Mutating a nanobody against a glycoside hydrolase family 19 protein

The target is a glycoside hydrolase family 19 catalytic domain-containing protein: MPITEQQLLQVLPKARTVAGIFLPALNRAMVRWKIDSRLRAAAFLAQIGHESGQLRVLVENLNYSADALVRTWPSRFTAETAPAYARQPEKIGNRVYSGRMGNGPESSGDGWRYRGRGLIQLTGRDNYRAAGAALGLPLEDRPELLEQAEHAALSAAWWWANHGLNELADAGRIQDIGSIINTGKPGRVPHGAAERKALYDIAVRVLA

The starting nanobody, numbered sequentially like the target and not by an antibody scheme, is: EVQLVESGGGLVQAGGSLRLSCVASGIDIEHIIMAWYRQPPGNERDWVATIASVDTAYADSVKGRFTVSRDNAKNTLYLQMNSLEPEDTATYYCWDAQYDIWGQGTLVTVSS

Co-folded model of the target and the binder:
């Protein structure tokens, strides 16, 4: 069932400035990918709200300090190497995402080109190609299309449905949903677990 | 250091037009959501318009009269204000959703 602007803002109050852009797109995306029950919609809104800063951030900025690089990607940076990358988003993206998710080597530029976009932060060349095939969009050639509200909402709902998250929502398995979005696997404690749960609890009440 | 600097405000007669500019530094605005707000004298800030990539949205009070746009090469956000009315008198602020940063504002006064 489509949600109202009032319901959206009761769940995601920080989305007030962007609600006029995203609400129609979210409703269409939820219908298309069968996010069509109270529990499914509540779980979906909670997760995309957490991932996108309540719909306000669509593109990963990657503007990390040297210390943050070491903490976030200890397998890619040391205290000795991180200063050469600090506060250089494109350089960081090409380093941290090189050789992953179908990206080429650091020199290819793929890490920056296919950095996180959309309401669920779709990342990596293979994922852009798969989303493009599913949505009928040339996302591998034009990844910036995911910065458009319609495509950001559709790709998030597609990714959600393609990873079985509707079924996990039906079962009330909210931590597993966050785990899959955050780590790619169920059974872990996701980053921001408390916020994801708090948003979900609000959304379940609001959509009653 | 991220900064937003508005300009282009001034005194204009009712029915007139102004174009406001917001120059950003320390960030690349091409990939972020930006908005215009306004604060009428003695009142709270009100949302005016939002732009994200190609998508725009407007407050009902300004639809059809105001247009938000940006020039990514100049890293500048614009607000074209047409058919101005005395009720449009306010300090206008630009805002960036990623860093939650405001400019200092530019005053628009619309006289009857």

All structures and binding effects described here are computed predictions, and none has been measured.

What happens when the nanobody takes I33N in CDR1? The mutation is predicted to be severely damaging. I33 rests against the target's V18, F22, R56 and L58, whereas the asparagine candidate has no reliable binding pose. A polar amide probably suits this largely hydrophobic patch poorly.

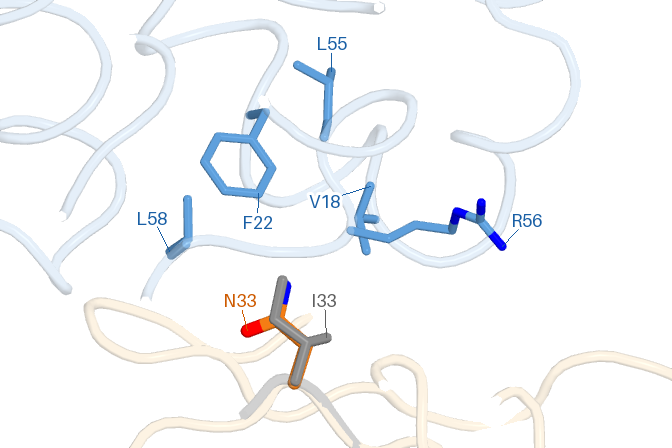
I33N is overlaid on the earlier pose near target V18, F22, R56 and L58, with the old side chain gray, the new one orange and target residues blue. Throughout, dashed lines are the polar contacts of just the one model drawn; the text counts only contacts that most of the models share.

How does S53G in CDR2 fare? It is predicted to bind worse. Serine lies against the target's E147 and Q148, while glycine only grazes E147. The nanobody's I33, D55 and A57 also lose contact with target F22, A149 and G20, respectively, suggesting that serine helps seat the surrounding surface.

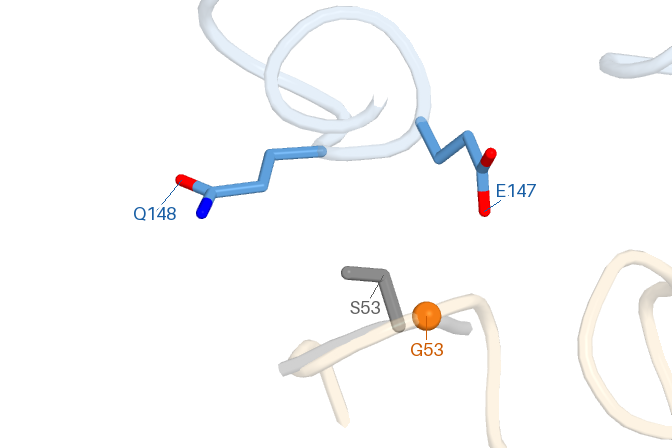
S53G is shown with target E147 and Q148.

What does Y99F do in CDR3? The modelled interaction gets weaker. Tyrosine brushes the target's N61 and N63, and phenylalanine, lacking the hydroxyl, brushes only N61. Such faint contacts do little to explain the loss.

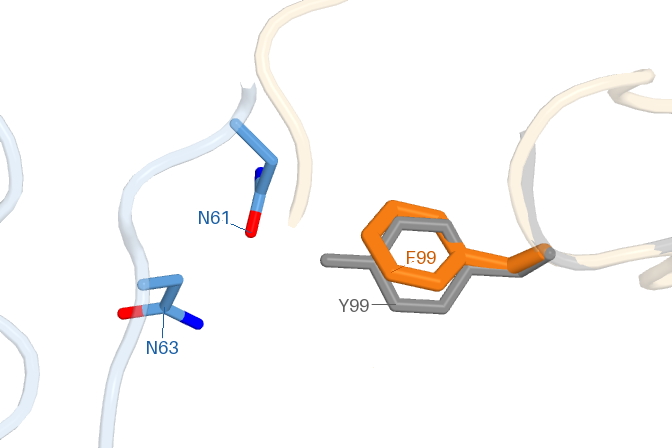
Y99F is shown with target N61 and N63.

And D55N in CDR2? This mutation is predicted to improve binding, and the candidate becomes the current lead. Like aspartate, asparagine sits against the target's I21 and hydrogen-bonds to the backbone of A149. Packing against A149 is lost, as is that of nanobody A57 against target G20. The gain may instead come from shedding a negative charge near the target's E147.

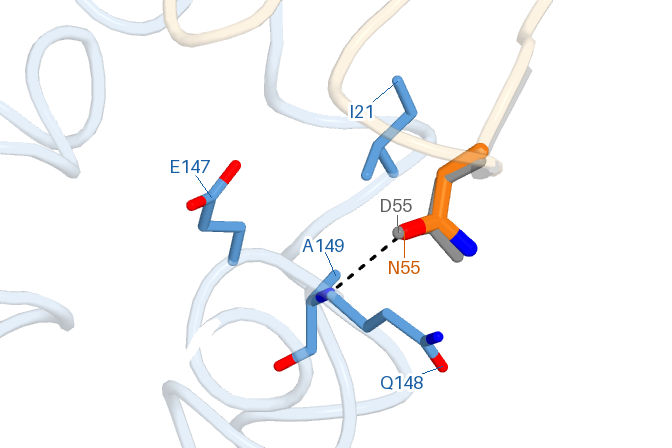
D55N is shown with target I21, E147, Q148 and A149.

With N55 in place, what is the effect of S53K? The candidate is predicted to bind far worse than the current lead. Serine here contacts the target's E147, and lysine adds a salt bridge to it and contact with Q148. However, nanobody N55 loses its hydrogen bond to the target's A149 backbone. Accommodating the long side chain may cost more than the charge pair returns.

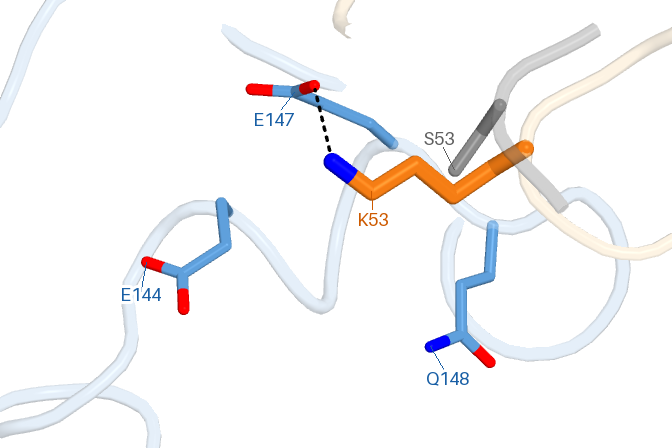
S53K is shown with target E144, E147 and Q148.

What comes of H31W in CDR1? It is predicted to impair binding greatly. Histidine nestles against the target's V59 and E147 and hydrogen-bonds to R115 and E147. With tryptophan, no dependable pose emerges, perhaps because the larger ring cannot fit while serving both polar partners.

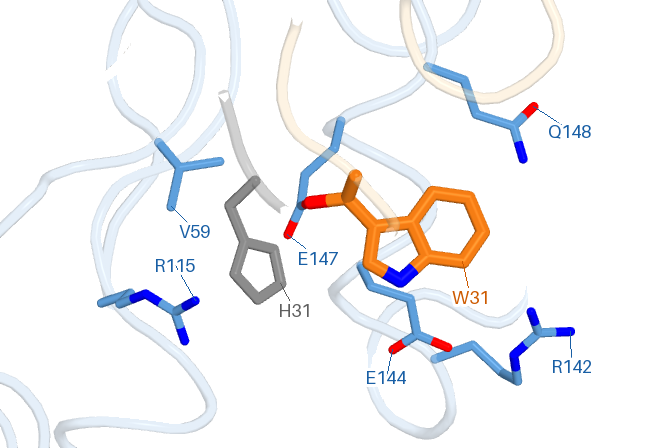
H31W is shown with target residues including V59, R115 and E147.

How does the interface respond to Q98L in CDR3? The change is predicted to be deleterious. Glutamine leans on the target's N61, and leucine keeps that contact while also reaching V57. The added hydrophobic contact does not pay off, possibly because an amide is a better neighbor for asparagine.

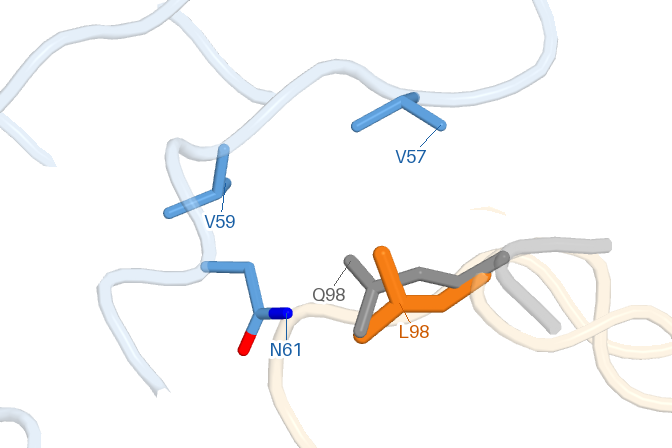
Q98L is shown with target V57, V59 and N61.

What about Y99R, one position along? The modelled interaction weakens. In the current lead, tyrosine hydrogen-bonds to the target's N61, which arginine only skims. Nanobody Q98 shifts from target N61 to V57, and the backbone of nanobody A97 gains a hydrogen bond to target R56. This rearrangement of CDR3 appears unfavorable overall.

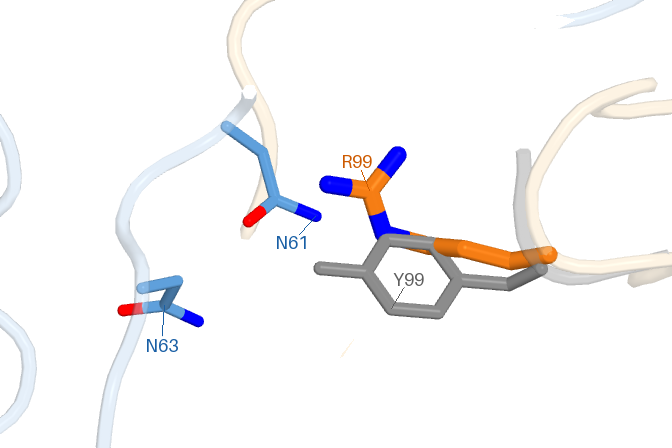
Y99R is shown with target N61 and N63.

How does A52W in CDR2 turn out? Predicted binding is much worse. Alanine makes only glancing contact with the target's I21, and the tryptophan candidate cannot be placed with confidence. A light contact need not mean spare room, and the large ring probably crowds the interface.

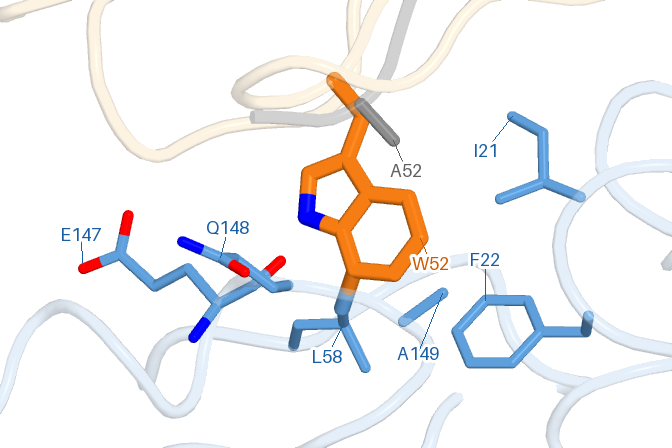
A52W is shown with target residues including I21, F22 and L58.

Back in CDR1, what follows from I33A? The mutation is predicted to be highly deleterious. Isoleucine contacts the target's V18 and R56 in the current lead, while alanine leaves no trustworthy pose. Together with I33N, this suggests that the site needs bulk as well as nonpolar character.

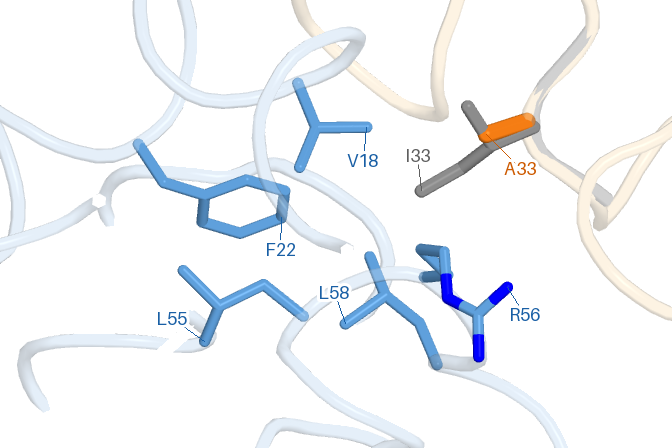
I33A is overlaid on the earlier pose near target V18, F22, R56 and L58.

What is the result of V54I in CDR2? It is predicted to be neutral, and valine stays. Both side chains lie against the target's Q148, and the extra carbon finds no new partner.

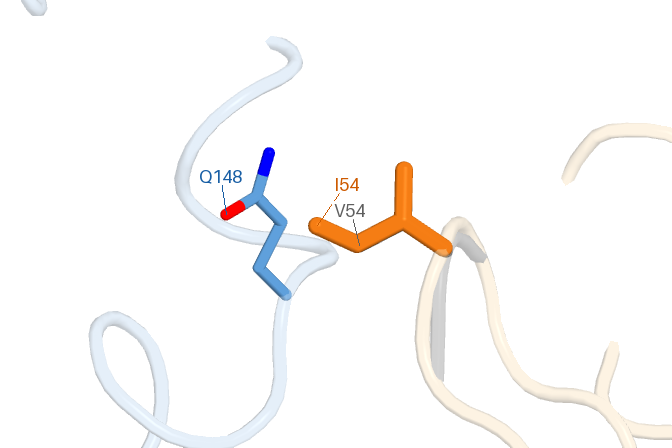
V54I is shown with target Q148.

Where does E30K in CDR1 leave the design? It is predicted to bind worse. Glutamate and lysine each sit at the very edge of contact with the target's E147. Charge alone would seem to favor lysine, but no salt bridge forms, and the contacts leave the decline unexplained.

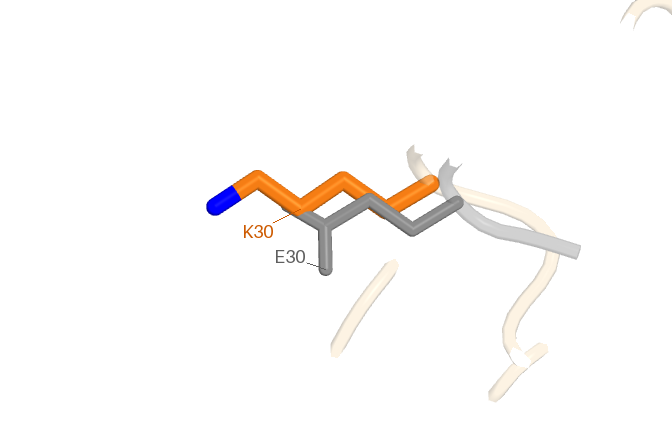
E30K is shown with no target residue close enough to draw.

What does A97Q bring to CDR3? This candidate is predicted to impair binding severely. Alanine tucks against the target's R56, but with glutamine the pose becomes uncertain. The longer, polar side chain likely has too little space.

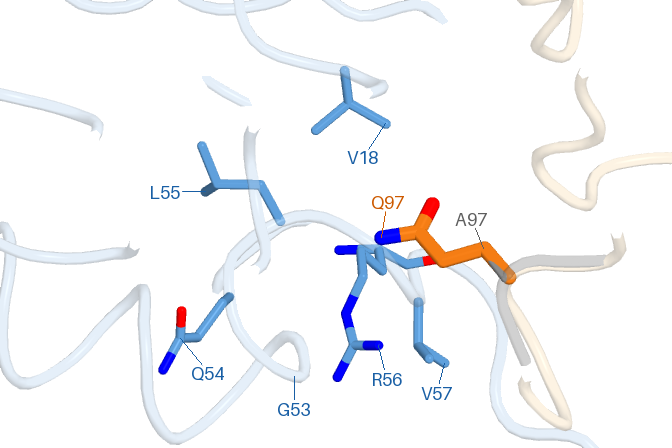
A97Q is overlaid on the earlier pose near target V18, L55, R56 and V57.

And A57D in CDR2? The modelled interaction gets stronger, making this candidate, with N55 and D57, the current lead. Alanine contacts the target's I21, whereas aspartate covers both G20 and I21. The nanobody's framework residue Y37 also gains packing against target T17. No salt bridge appears, so closer seating may be the reason.

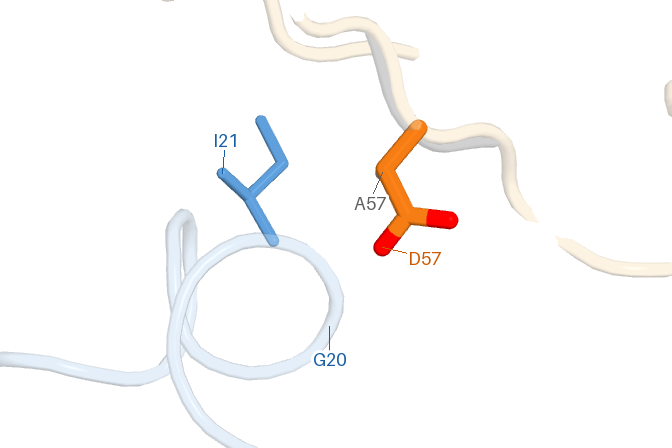
A57D is shown with target G20 and I21.

What if that position then takes D57I? The mutation is predicted to be damaging relative to the current lead. Isoleucine meets the same target residues, G20 and I21, but nanobody Y37 no longer packs against target T17. Aspartate's shape or polarity may be what lets the two proteins settle together.

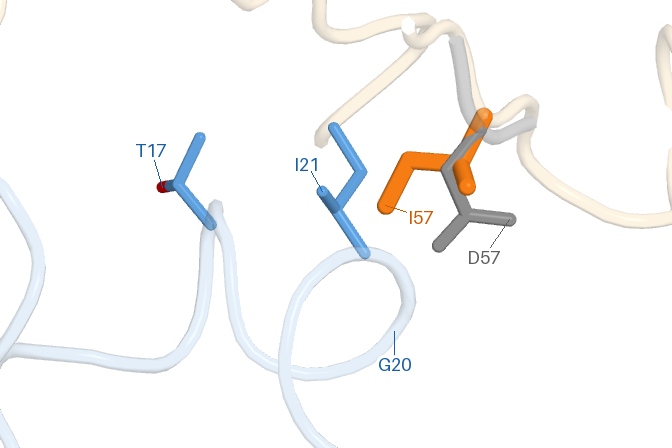
D57I is shown with target T17, G20 and I21.

How does S53F in CDR2 compare? It is predicted to bind worse. Serine contacts the target's E147 and Q148, while phenylalanine keeps only E147. With glycine and lysine also unfavorable, the position seems to call for a small polar side chain.

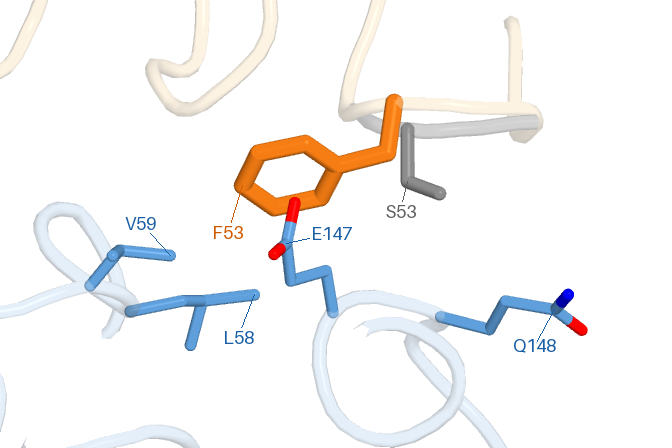
S53F is shown with target L58, V59, E147 and Q148.

What does Y99L change in CDR3? It is predicted to be tolerated, with no clear gain, so tyrosine stays. Leucine gives up the hydrogen bond to the target's N61 and scarcely reaches that residue. Meanwhile, nanobody I33 gains contact with target L58, and nanobody Q98 with target V57. These gains may compensate, so the hydrogen bond does not look essential.

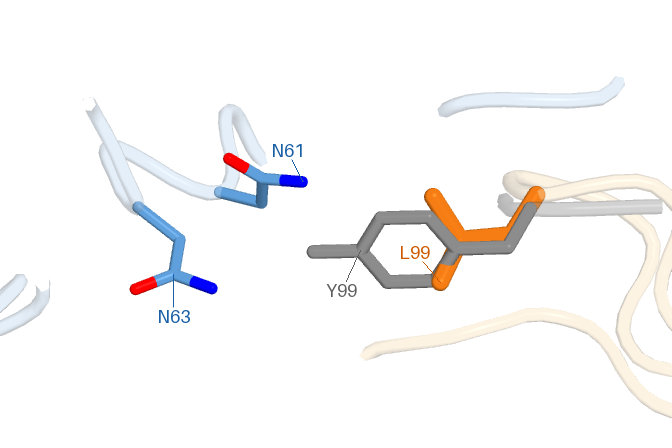
Y99L is shown with target N61 and N63.

Which design comes out best overall? The nanobody carrying D55N and A57D is predicted to bind far better than the starting one, and its interface is modelled with confidence.

Its sequence is: EVQLVESGGGLVQAGGSLRLSCVASGIDIEHIIMAWYRQPPGNERDWVATIASVNTDYADSVKGRFTVSRDNAKNTLYLQMNSLEPEDTATYYCWDAQYDIWGQGTLVTVSS

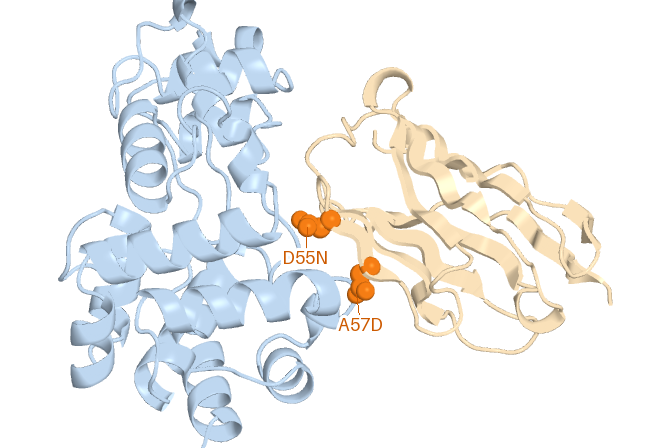
The final complex has the target in pale blue, the nanobody in pale orange and the mutated side chains as orange spheres.

So what does this target want from a binder? In CDR1, the predictions favor a bulky aliphatic residue, I33, against the target's V18, F22 and R56, and a compact hydrogen-bonding ring, H31, at target R115 and E147. In CDR2, they favor small, polar S53 beside target E147 and Q148, neutral N55 at the target's A149 backbone, and D57 over target G20 and I21. Valine and isoleucine serve about equally at nanobody position 54.

In CDR3, the predictions favor glutamine at 98 and tyrosine or leucine at 99, beside target N61. The nanobody's Y37, T50 and W95 gather around target T17, though their importance is untested.

The predictions argue against enlarging the nanobody's H31, A52, S53 or A97, shrinking its I33 or S53, and adding lysine at 30 or 53 near the target's E147. Here, a new salt bridge or hydrophobic contact does not by itself make a better predicted binder.